Computed interface analysis of a 64-residue minibinder series against a JAB domain-containing protein from Zavarzinia

The target is a JAB domain-containing protein, possibly one domain of a longer chain.
Target sequence: MARALRLSAAALAALRAHAAAEHPREACGFLLGPAAEGLPPETRRPGAGRGLWTREAPFPSRDPGPRRDDAERGDAFADEALPSPNLAPDGALDTFEIDAALHLKLQREARAVGRRIVGLYHSHPASAPIPSPRDREGAYDHSLVWLIVGADGACRAWWPGPDGFCEAYLEVCP
Starting minibinder sequence: QDEDRFYFRLLKRILREHGLEEEFYSLFVAFNESNFRRVFEEFGIDVNEDTFLKLFRVIKRLRQ

Predicted complex (target, then binder):
């Protein structure tokens, strides 16, 4: 069963406008929503099932790595899209890099008011809204859904996983 | 590797000391050094340049 991303029409309009404004560069940014909505009852924010990461000092070869290995499988809901500067080199038209300082700041600020970053978005100004090999390399937090805006404005949503991206069902809500 | 383990522990300690433990995975969006440095600037994390580069190296190696 495909997991869903429920996205407000206002958030969709905002991120599409951002993608258009950044053309021919990739736009990127954050999808935000209520912290509890769309999560299974027993799931929590990243870190809740923290068995893979400990306070121990070693860089363990037997850990699965830095990726969050949680079973949080619920649908996502976003009612806000906030832009990030694209910190990729100015001449790079086929890549994006989210502002990490902004990411951390927003995650803390959202948490303080019962919201969270539920996903990320970016645009493909010259291609289909399908994850590229570079997108796969950048998807370390599998709890975050990805929304991709293609060259013709069509949007598709994708859940990252250990075996790559799986397409999400995208539902646009009023 | 022993050096990588030391700097991984140091990174975790720095994040804890600055109230950023929950934001560990957010660091992985930083593919370039200047982006990673902006985190330290934003949160007032003061380390010397050699330490900074070794912390960034840890993030790069964890991606691999």
């Amino acid at each position: 069963m495909a997991r869903a991303l429920r996205l407000s029409a206002a958030a969709l309009a905002a991120l599409r406008a951002h993608a258009a404004a950044e053309h021919p560069r990739e736009a990127c940014g954050f999808l935000l929503g209520p912290a509890a909505e769309g999560l299974p009852p027993e799931t929590r924010r990243p870190g809740a099932g923290r068995g893979l990461w400990t306070r121990e000092a070693p860089f363990p070869s037997r850990d699965p790595g830095p990726r969050r290995d949680d079973a949080e499988r619920g649908d996502a809901f976003a009612d806000e899209a906030l832009p990030s500067p694209n910190l990729a080199p100015d001449g790079a038209l086929d890549t994006f890099e989210i502002d990490a300082a902004l990411h951390l700041k927003l995650q803390r600020e959202a948490r303080a008011v019962g919201r969270r970053i539920v996903g990320l978005y970016h645009s493909h100004p010259a291609s289909a809204p399908i994850p590229s090999p570079r997108d796969r390399e950048g998807a370390y937090d599998h709890s975050l859904v990805w929304l991709i805006v293609g060259a013709d404005g069509a949007c598709r949503a994708w859940w990252p996983g250990p075996d790559g991206f799986c397409e999400a069902y995208l539902e646009v809500c009023p | 590797q022993d050096e990588d383990r030391f700097y991984f522990r140091l990174l975790k300690r720095i994040l804890r000391e600055h109230g950023l433990e929950e934001e560990f995975y957010s660091l992985f969006v930083a593919f370039n050094e200047s982006n990673f440095r902006r985190v330290f600037e934003e949160f007032g994390i003061d380390v010397n340049e050699d330490t900074f580069l070794k912390l960034f190296r840890v993030i790069k190696r964890l991606r691999q």

Every structure and every outcome below is a model's prediction about the interface, not a laboratory measurement. Whether any of these designs binds in reality is unknown.

The site centers on a target helix carrying Ala100, Ala101, His103, Leu104, Lys105, Gln107, Arg108 and Arg111. Around it lie Trp53, a loop with Pro58 and Phe59, an acidic stretch with Glu97 and Asp99, and Tyr140. The starting binder covers the helix with Leu20, Glu23, Ser26, Leu27, Val39 and Phe43. Its Asn32 and Asn35 hydrogen-bond around Glu97, its Arg38 forms a salt bridge with Asp99, and its Phe8 and Leu62 pack on Phe59. This binder is the first current lead.

1. Design 1 carries D4E/F31L, one mutation in helix 1 and one in the loop after helix 2. As far as binding the target goes, D4E/F31L is predicted to be strongly detrimental. In the current lead, binder Phe31 packs on target Gly138 and its backbone hydrogen-bonds to Glu97. Leu31 loses both and packs on Ala100 instead, while Glu4 has no lasting contact with the target. The whole binder also shifts. The smaller, non-aromatic side chain may anchor this loop less well, but the two mutations are not separated. The lead is unchanged.

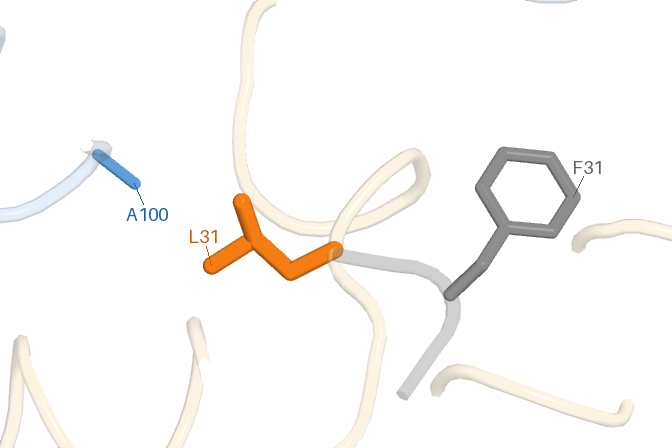
Close-up of F31L, with the old side chain in gray, the new one in orange and target Ala100 in blue; the old binder is laid onto the new pose. The close-ups each come from a single predicted structure, whose polar contacts are dashed; the description keeps to bonds found in a majority of the models.

2. Design 2 carries R38M alone, in helix 3. Versus the current lead, the R38M variant is probably a much weaker binder. Arg38 forms a salt bridge with target Asp99; Met38 packs on Leu87 instead. Elsewhere, Phe31 no longer packs on Gly138, although Asn35 gains packing on Ala100. The likely reason is charge: methionine cannot pair with an aspartate. Arg38 stays in the lead.

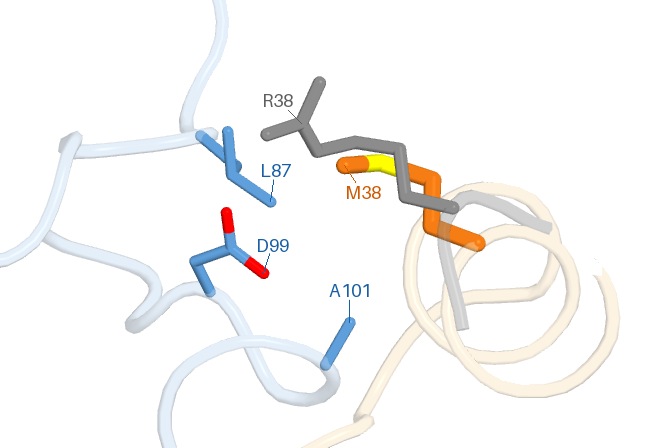
Close-up of R38M with target Leu87, Asp99 and Ala101.

3. Design 3 carries Y25W/A30K, at helix 2 and the loop that follows it. With Y25W/A30K in place, predicted binding falls sharply. Tyr25 packs on target Pro66 and Asp141, whereas Trp25 has no lasting contact. Position 30 lies at the edge of the interface before and after, with Lys30 only grazing Gly138. The pose moves, and Leu20 and Glu23 both lose packing on Arg108. The larger indole may not fit where the phenol did, though Lys30 could contribute too. Neither mutation is kept.

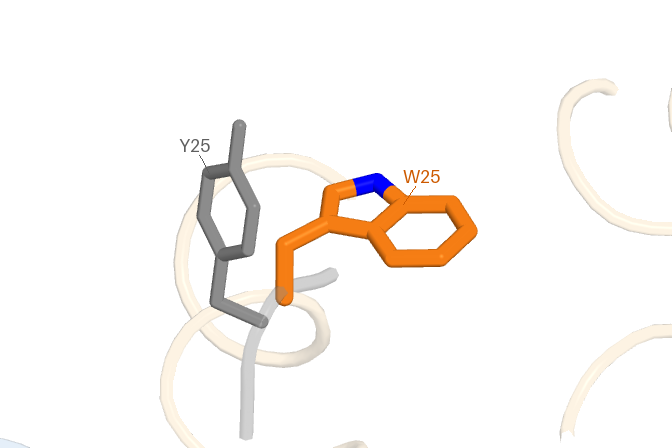
Close-up of Y25W, with the old binder laid onto the new pose; no target residue is close enough to be drawn.

4. Design 4 carries K12R/R38V, in helices 1 and 3. Computed K12R/R38V against the current lead; outcome strongly negative for binding. The Lys12 side chain hydrogen-bonds to the backbone of target Thr54, and Arg12 does not replace that bond. Val38 cannot form the salt bridge with Asp99 and merely brushes Ala101. The pose shifts as well, with Ser26 losing its hydrogen bond to His103. Loss of the positive charge at position 38 is a plausible cause, but the share due to K12R is unknown. The lead stands.

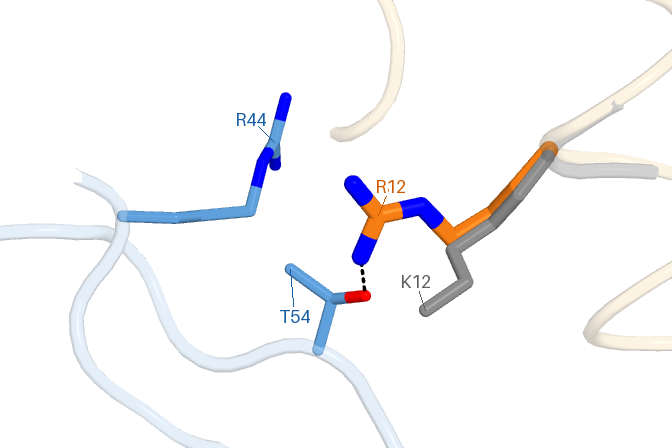
Close-up of K12R with target Arg44 and Thr54, the old binder laid onto the new pose.

5. Design 5 carries E23M/F43E, in the loop before helix 2 and in helix 3. Here E23M/F43E is predicted to lower binding by a large margin. Glu23 forms a salt bridge with target Arg111 and packs on Leu104, Gln107 and Arg108. Met23 keeps packing on Leu104 and Gln107 and adds His103, but has no charge to offer Arg111. Glu43 gains a salt bridge with Arg108 while giving up the packing of Phe43 on Lys105 and Arg108. Glu22 picks up a salt bridge with Arg111, so charge pairing alone does not explain the result; lost aromatic packing may matter. The lead is unchanged.

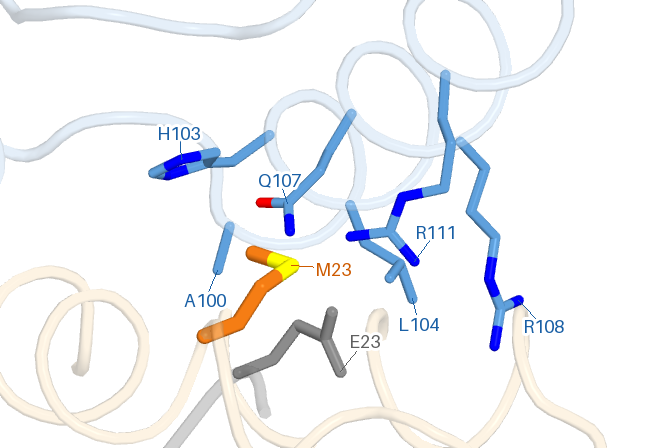
Close-up of E23M with target Ala100, His103, Leu104, Gln107, Arg108 and Arg111.

6. Design 6 carries E23R/V29I, in the loop before helix 2 and in helix 2. Predicted affinity class for E23R/V29I: severely compromised. The model no longer places the binder reliably, so the new contacts cannot be read. In the lead, Glu23 sits against target Arg108 and Arg111, and Val29 packs on Ile98 and Ala100. An arginine at position 23 would probably be repelled by those two arginines, while the effect of the modest V29I change remains open. Both mutations are dropped.

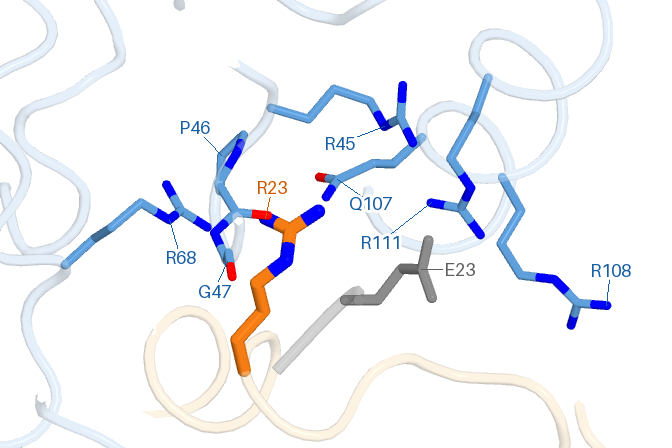
Close-up of E23R, laid onto the earlier design's pose, with target Arg45, Pro46, Gly47, Arg68, Gln107, Arg108 and Arg111.

7. Design 7 carries F24E alone, at the start of helix 2. As far as binding the target goes, F24E is predicted to be highly detrimental. Phe24 packs on target Trp53. Glu24 instead packs on Leu104 and Gln107, hydrogen-bonds to Gln107 and forms a salt bridge with Arg111, all within a different overall pose. These polar contacts evidently do not compensate in the model, perhaps because a charged chain cannot replace the aromatic contact with Trp53. Phe24 remains.

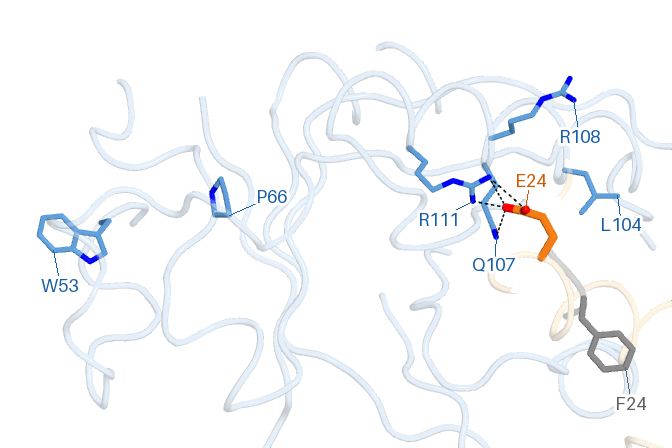
Close-up of F24E with target Trp53, Pro66, Leu104, Gln107, Arg108 and Arg111.

8. Design 8 carries F28L/L62G, in helices 2 and 4. Versus the current lead, the F28L/L62G variant is probably the weaker binder. Phe28 packs on target Pro66 and Tyr140, and Leu28 holds neither. Leu62 packs on Phe59, while Gly62, with no side chain, makes only a marginal contact with Pro60. Both mutations remove hydrophobic bulk, which plausibly accounts for the loss, though not for how it divides between them. The lead is unchanged.

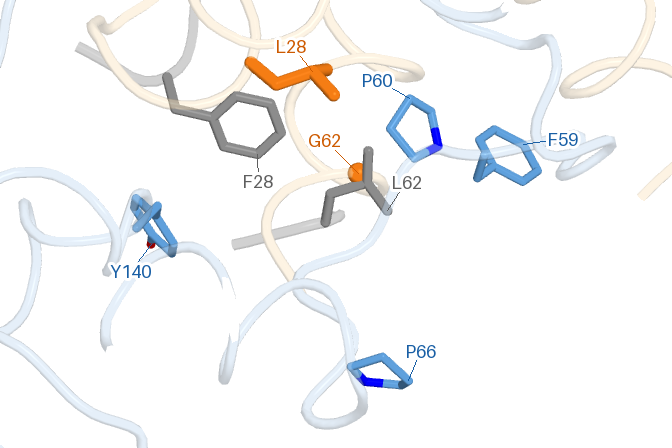
Close-up of F28L and L62G with target Phe59, Pro60, Pro66 and Tyr140.

9. Design 9 carries S26A alone, in helix 2. With S26A in place, predicted binding rises. Ser26 hydrogen-bonds to target His103 and Gln107 and packs on His103 and Leu104. Ala26 gives up the hydrogen bonds and keeps the packing. A small nonpolar residue may suit this close contact with the helix better than a hydroxyl that must stay satisfied. S26A is carried forward, and this design becomes the current lead.

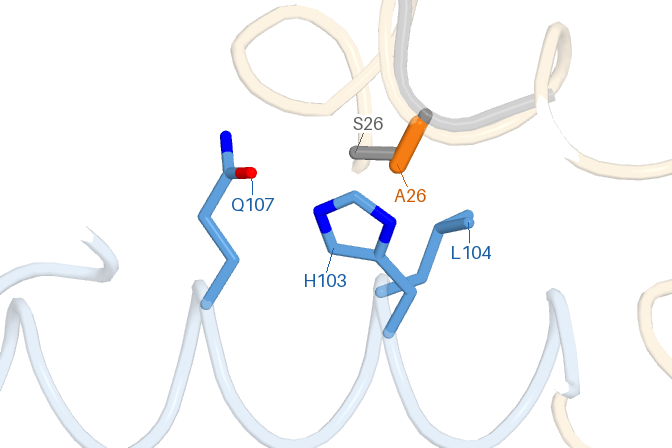
Close-up of S26A with target His103, Leu104 and Gln107.

10. Design 10 adds V29F/F31Y, in helix 2 and the loop after it. Computed V29F/F31Y against the current lead; outcome negative for binding. Val29 packs on target Ile98 and Ala100, but Phe29 reaches His103, Leu120 and Trp146 instead. Tyr31 keeps the backbone hydrogen bond to Glu97 and loses packing on Gly138. Asn32 also stops packing on Glu97. The much larger ring at position 29 may disturb its surroundings, although F31Y could share the blame. The S26A design remains the lead.

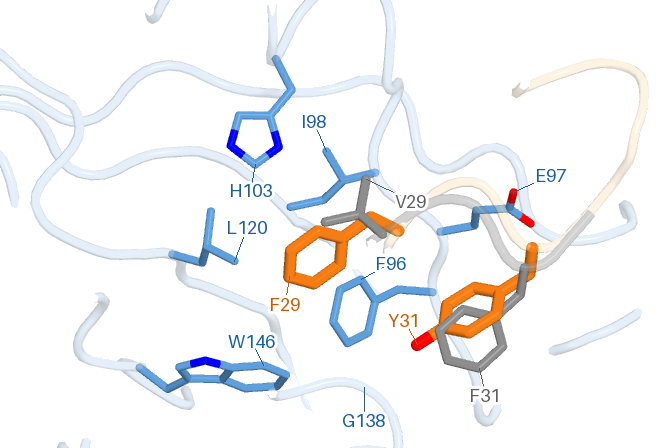
Close-up of V29F and F31Y with target Phe96, Glu97, Ile98, His103, Leu120, Gly138 and Trp146.

11. Design 11 adds K12F/V39L, in helices 1 and 3. Here K12F/V39L is predicted to lower binding greatly. The binder's placement becomes unreliable, leaving no new contacts to interpret. In the lead, the Lys12 side chain hydrogen-bonds to the backbone of target Trp53, and Val39 packs on Ala100 and Ala101. Phenylalanine cannot make that hydrogen bond, and leucine is bulkier against two small alanines; either could be responsible. Neither is kept.

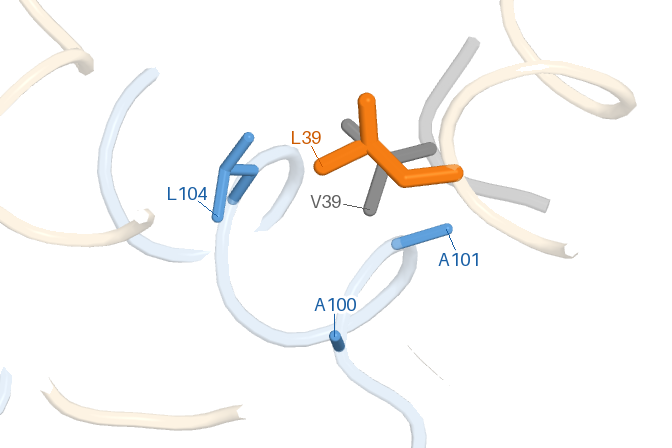
Close-up of V39L with target Ala100, Ala101 and Leu104.

12. Design 12 adds F8Y/N32S, in helix 1 and the loop before helix 3. Predicted affinity class for F8Y/N32S: improved. Phe8 packs on target Phe59 and Pro60; Tyr8 exchanges this for a side-chain hydrogen bond to the backbone of Trp53. Ser32 keeps both its backbone and side-chain hydrogen bonds to Glu97, but loses the bond to the Leu87 backbone and the packing on Glu97. The new tyrosine hydroxyl may help, yet the contacts as a whole do not clearly explain the gain, and the mutations are not separated. Both are carried forward with S26A in the new current lead.

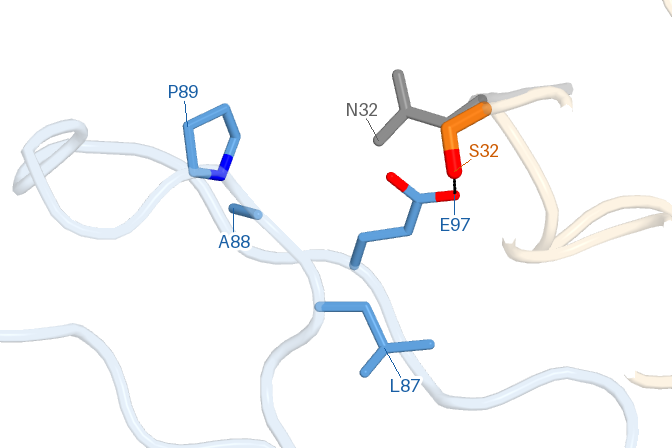
Close-up of N32S with target Leu87, Ala88, Pro89 and Glu97.

13. Design 13 adds D4M/E22L, in helix 1 and the loop before helix 2. As far as binding the target goes, D4M/E22L is predicted to be neutral. Asp4 packs on target Phe59, a contact Met4 does not keep. Leu22 retains the backbone hydrogen bond to Gln107 and the packing on Arg111, and adds packing on Trp53. Tyr8 also gains packing on Pro60. The added nonpolar contact may offset the one lost. The lead stays as it was, without these mutations.

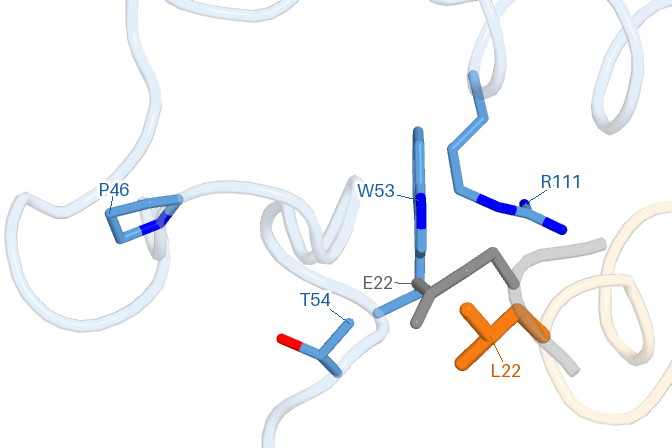
Close-up of E22L with target Pro46, Trp53, Thr54 and Arg111.

14. Design 14 adds R9F/N35F, in helices 1 and 3. Versus the current lead, the R9F/N35F variant is probably a far weaker binder. No dependable placement is predicted. In the lead, Asn35 packs on target Leu87 and Glu97, and its side chain hydrogen-bonds to Glu97 and to the backbone of Ile98 and Ala100. Arg9 only grazes Glu56. Phenylalanine has no polar group to replace the Asn35 hydrogen bonds, which makes N35F the likelier culprit, though this is not isolated. Asn35 and Arg9 stay.

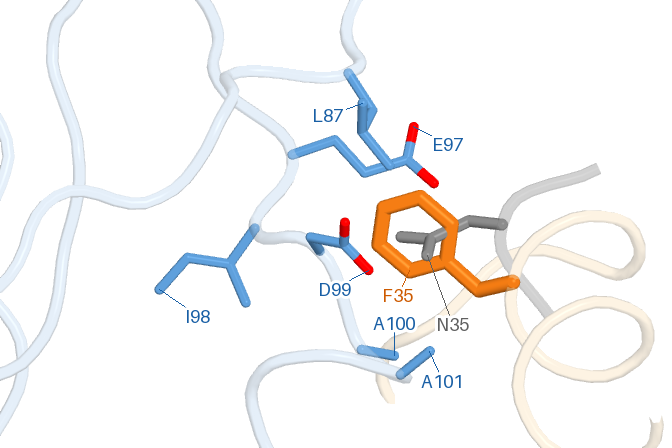
Close-up of N35F with target Leu87, Glu97, Ile98, Asp99, Ala100 and Ala101.

15. Design 15 adds L20T alone, in the loop before helix 2. With L20T in place, predicted binding falls steeply. Leu20 packs on target Leu104 and Arg108, whereas Thr20 only touches Arg108 lightly. Nearby, Glu23 loses its hydrogen bond to Gln107 and Phe43 its packing on Lys105. A smaller, more polar side chain probably fills this greasy spot poorly. Leu20 is retained.

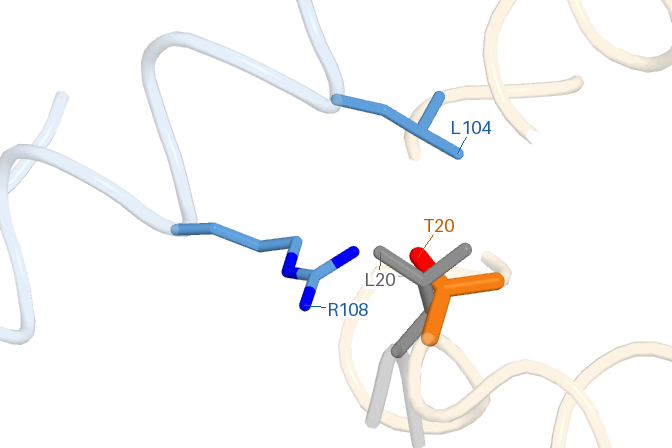
Close-up of L20T with target Leu104 and Arg108.

16. Design 16 adds G19Q/F28Y, in the loop before helix 2 and in helix 2. Computed G19Q/F28Y against the current lead; outcome negative for binding. Tyr28 still packs on target Tyr140, as Phe28 does, and the Gln19 backbone gains a hydrogen bond to Arg108. However, Glu22 and Glu23 both lose hydrogen bonds to Gln107, and Tyr25 no longer packs on Tyr140. Replacing the glycine may disturb the loop, but the contacts do not settle which mutation is at fault. The lead is unchanged.

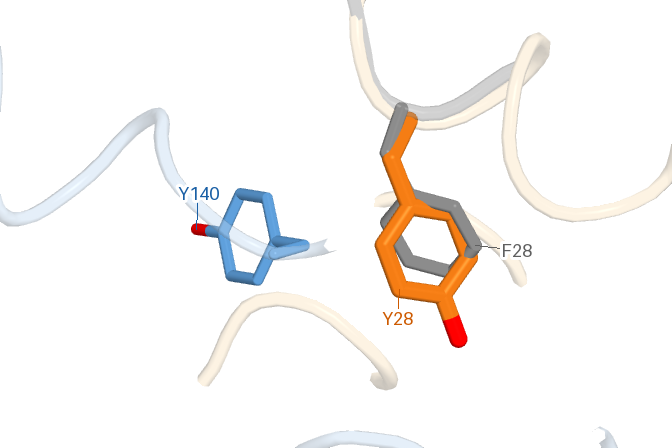
Close-up of F28Y with target Tyr140.

17. Design 17 adds N35Q alone, in helix 3. Here N35Q is predicted to lower binding substantially. Gln35 preserves the hydrogen bonds to target Glu97 and to the backbone of Ile98 and Ala100, but no longer packs on Leu87. Val29 loses packing on Ile98, and Tyr25 loses packing on Arg67 and Tyr140. The amide is the same, so the extra length of glutamine is the probable problem. Asn35 stays.

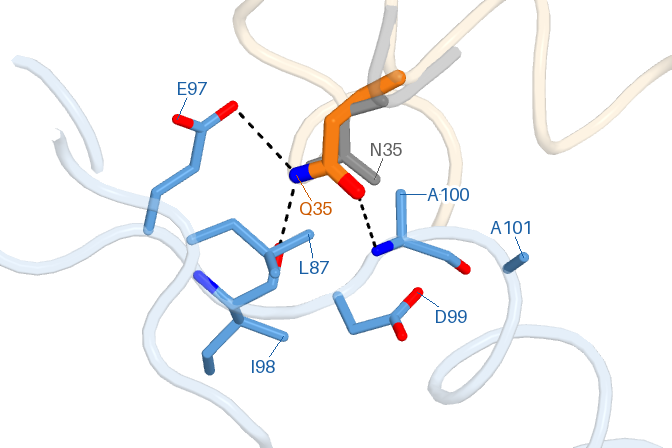
Close-up of N35Q with target Leu87, Glu97, Ile98, Asp99, Ala100 and Ala101.

The best design overall is therefore the one carrying F8Y/S26A/N32S, predicted to bind far better than the starting minibinder.
Final minibinder sequence: QDEDRFYYRLLKRILREHGLEEEFYALFVAFSESNFRRVFEEFGIDVNEDTFLKLFRVIKRLRQ

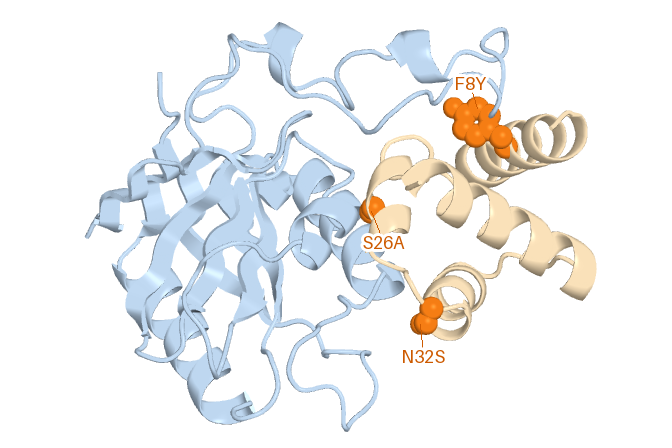
The whole final complex, with the target in pale blue, the binder in pale orange and the side chains that differ from the start as orange spheres.

What this target wants, as far as the predictions go, is a binder that matches each patch of the site in character. Against the target helix, they favor leucine at position 20 and a small nonpolar residue at position 26, where alanine outperforms serine. Next to Arg108 and Arg111, they favor glutamate at position 23; methionine and arginine both appear in much weaker designs, each alongside a second mutation.

Beside the acidic stretch, Arg38 is best left to pair with Asp99, since methionine alone is costly and valine fares badly in a pair. Asn35 needs both its amide and its short length: glutamine alone is costly, and phenylalanine appears in a failed pair. Serine is acceptable at position 32, at least together with Tyr8.

Near Trp53, phenylalanine is favored over glutamate at position 24. Toward Tyr140, Phe28 is the safer choice, as leucine and tyrosine both appear in weaker pairs. Val29, Phe31, Val39 and Phe43 are also best kept, with less certainty, because their replacements were only tested in combination. Positions 4 and 22 look more permissive, since D4M/E22L together cost nothing, though D4E sits in a much weaker pair. Above all, the predictions advise against uncharged residues opposite Asp99, positive charge near the target's arginines, and longer or bulkier side chains at position 35.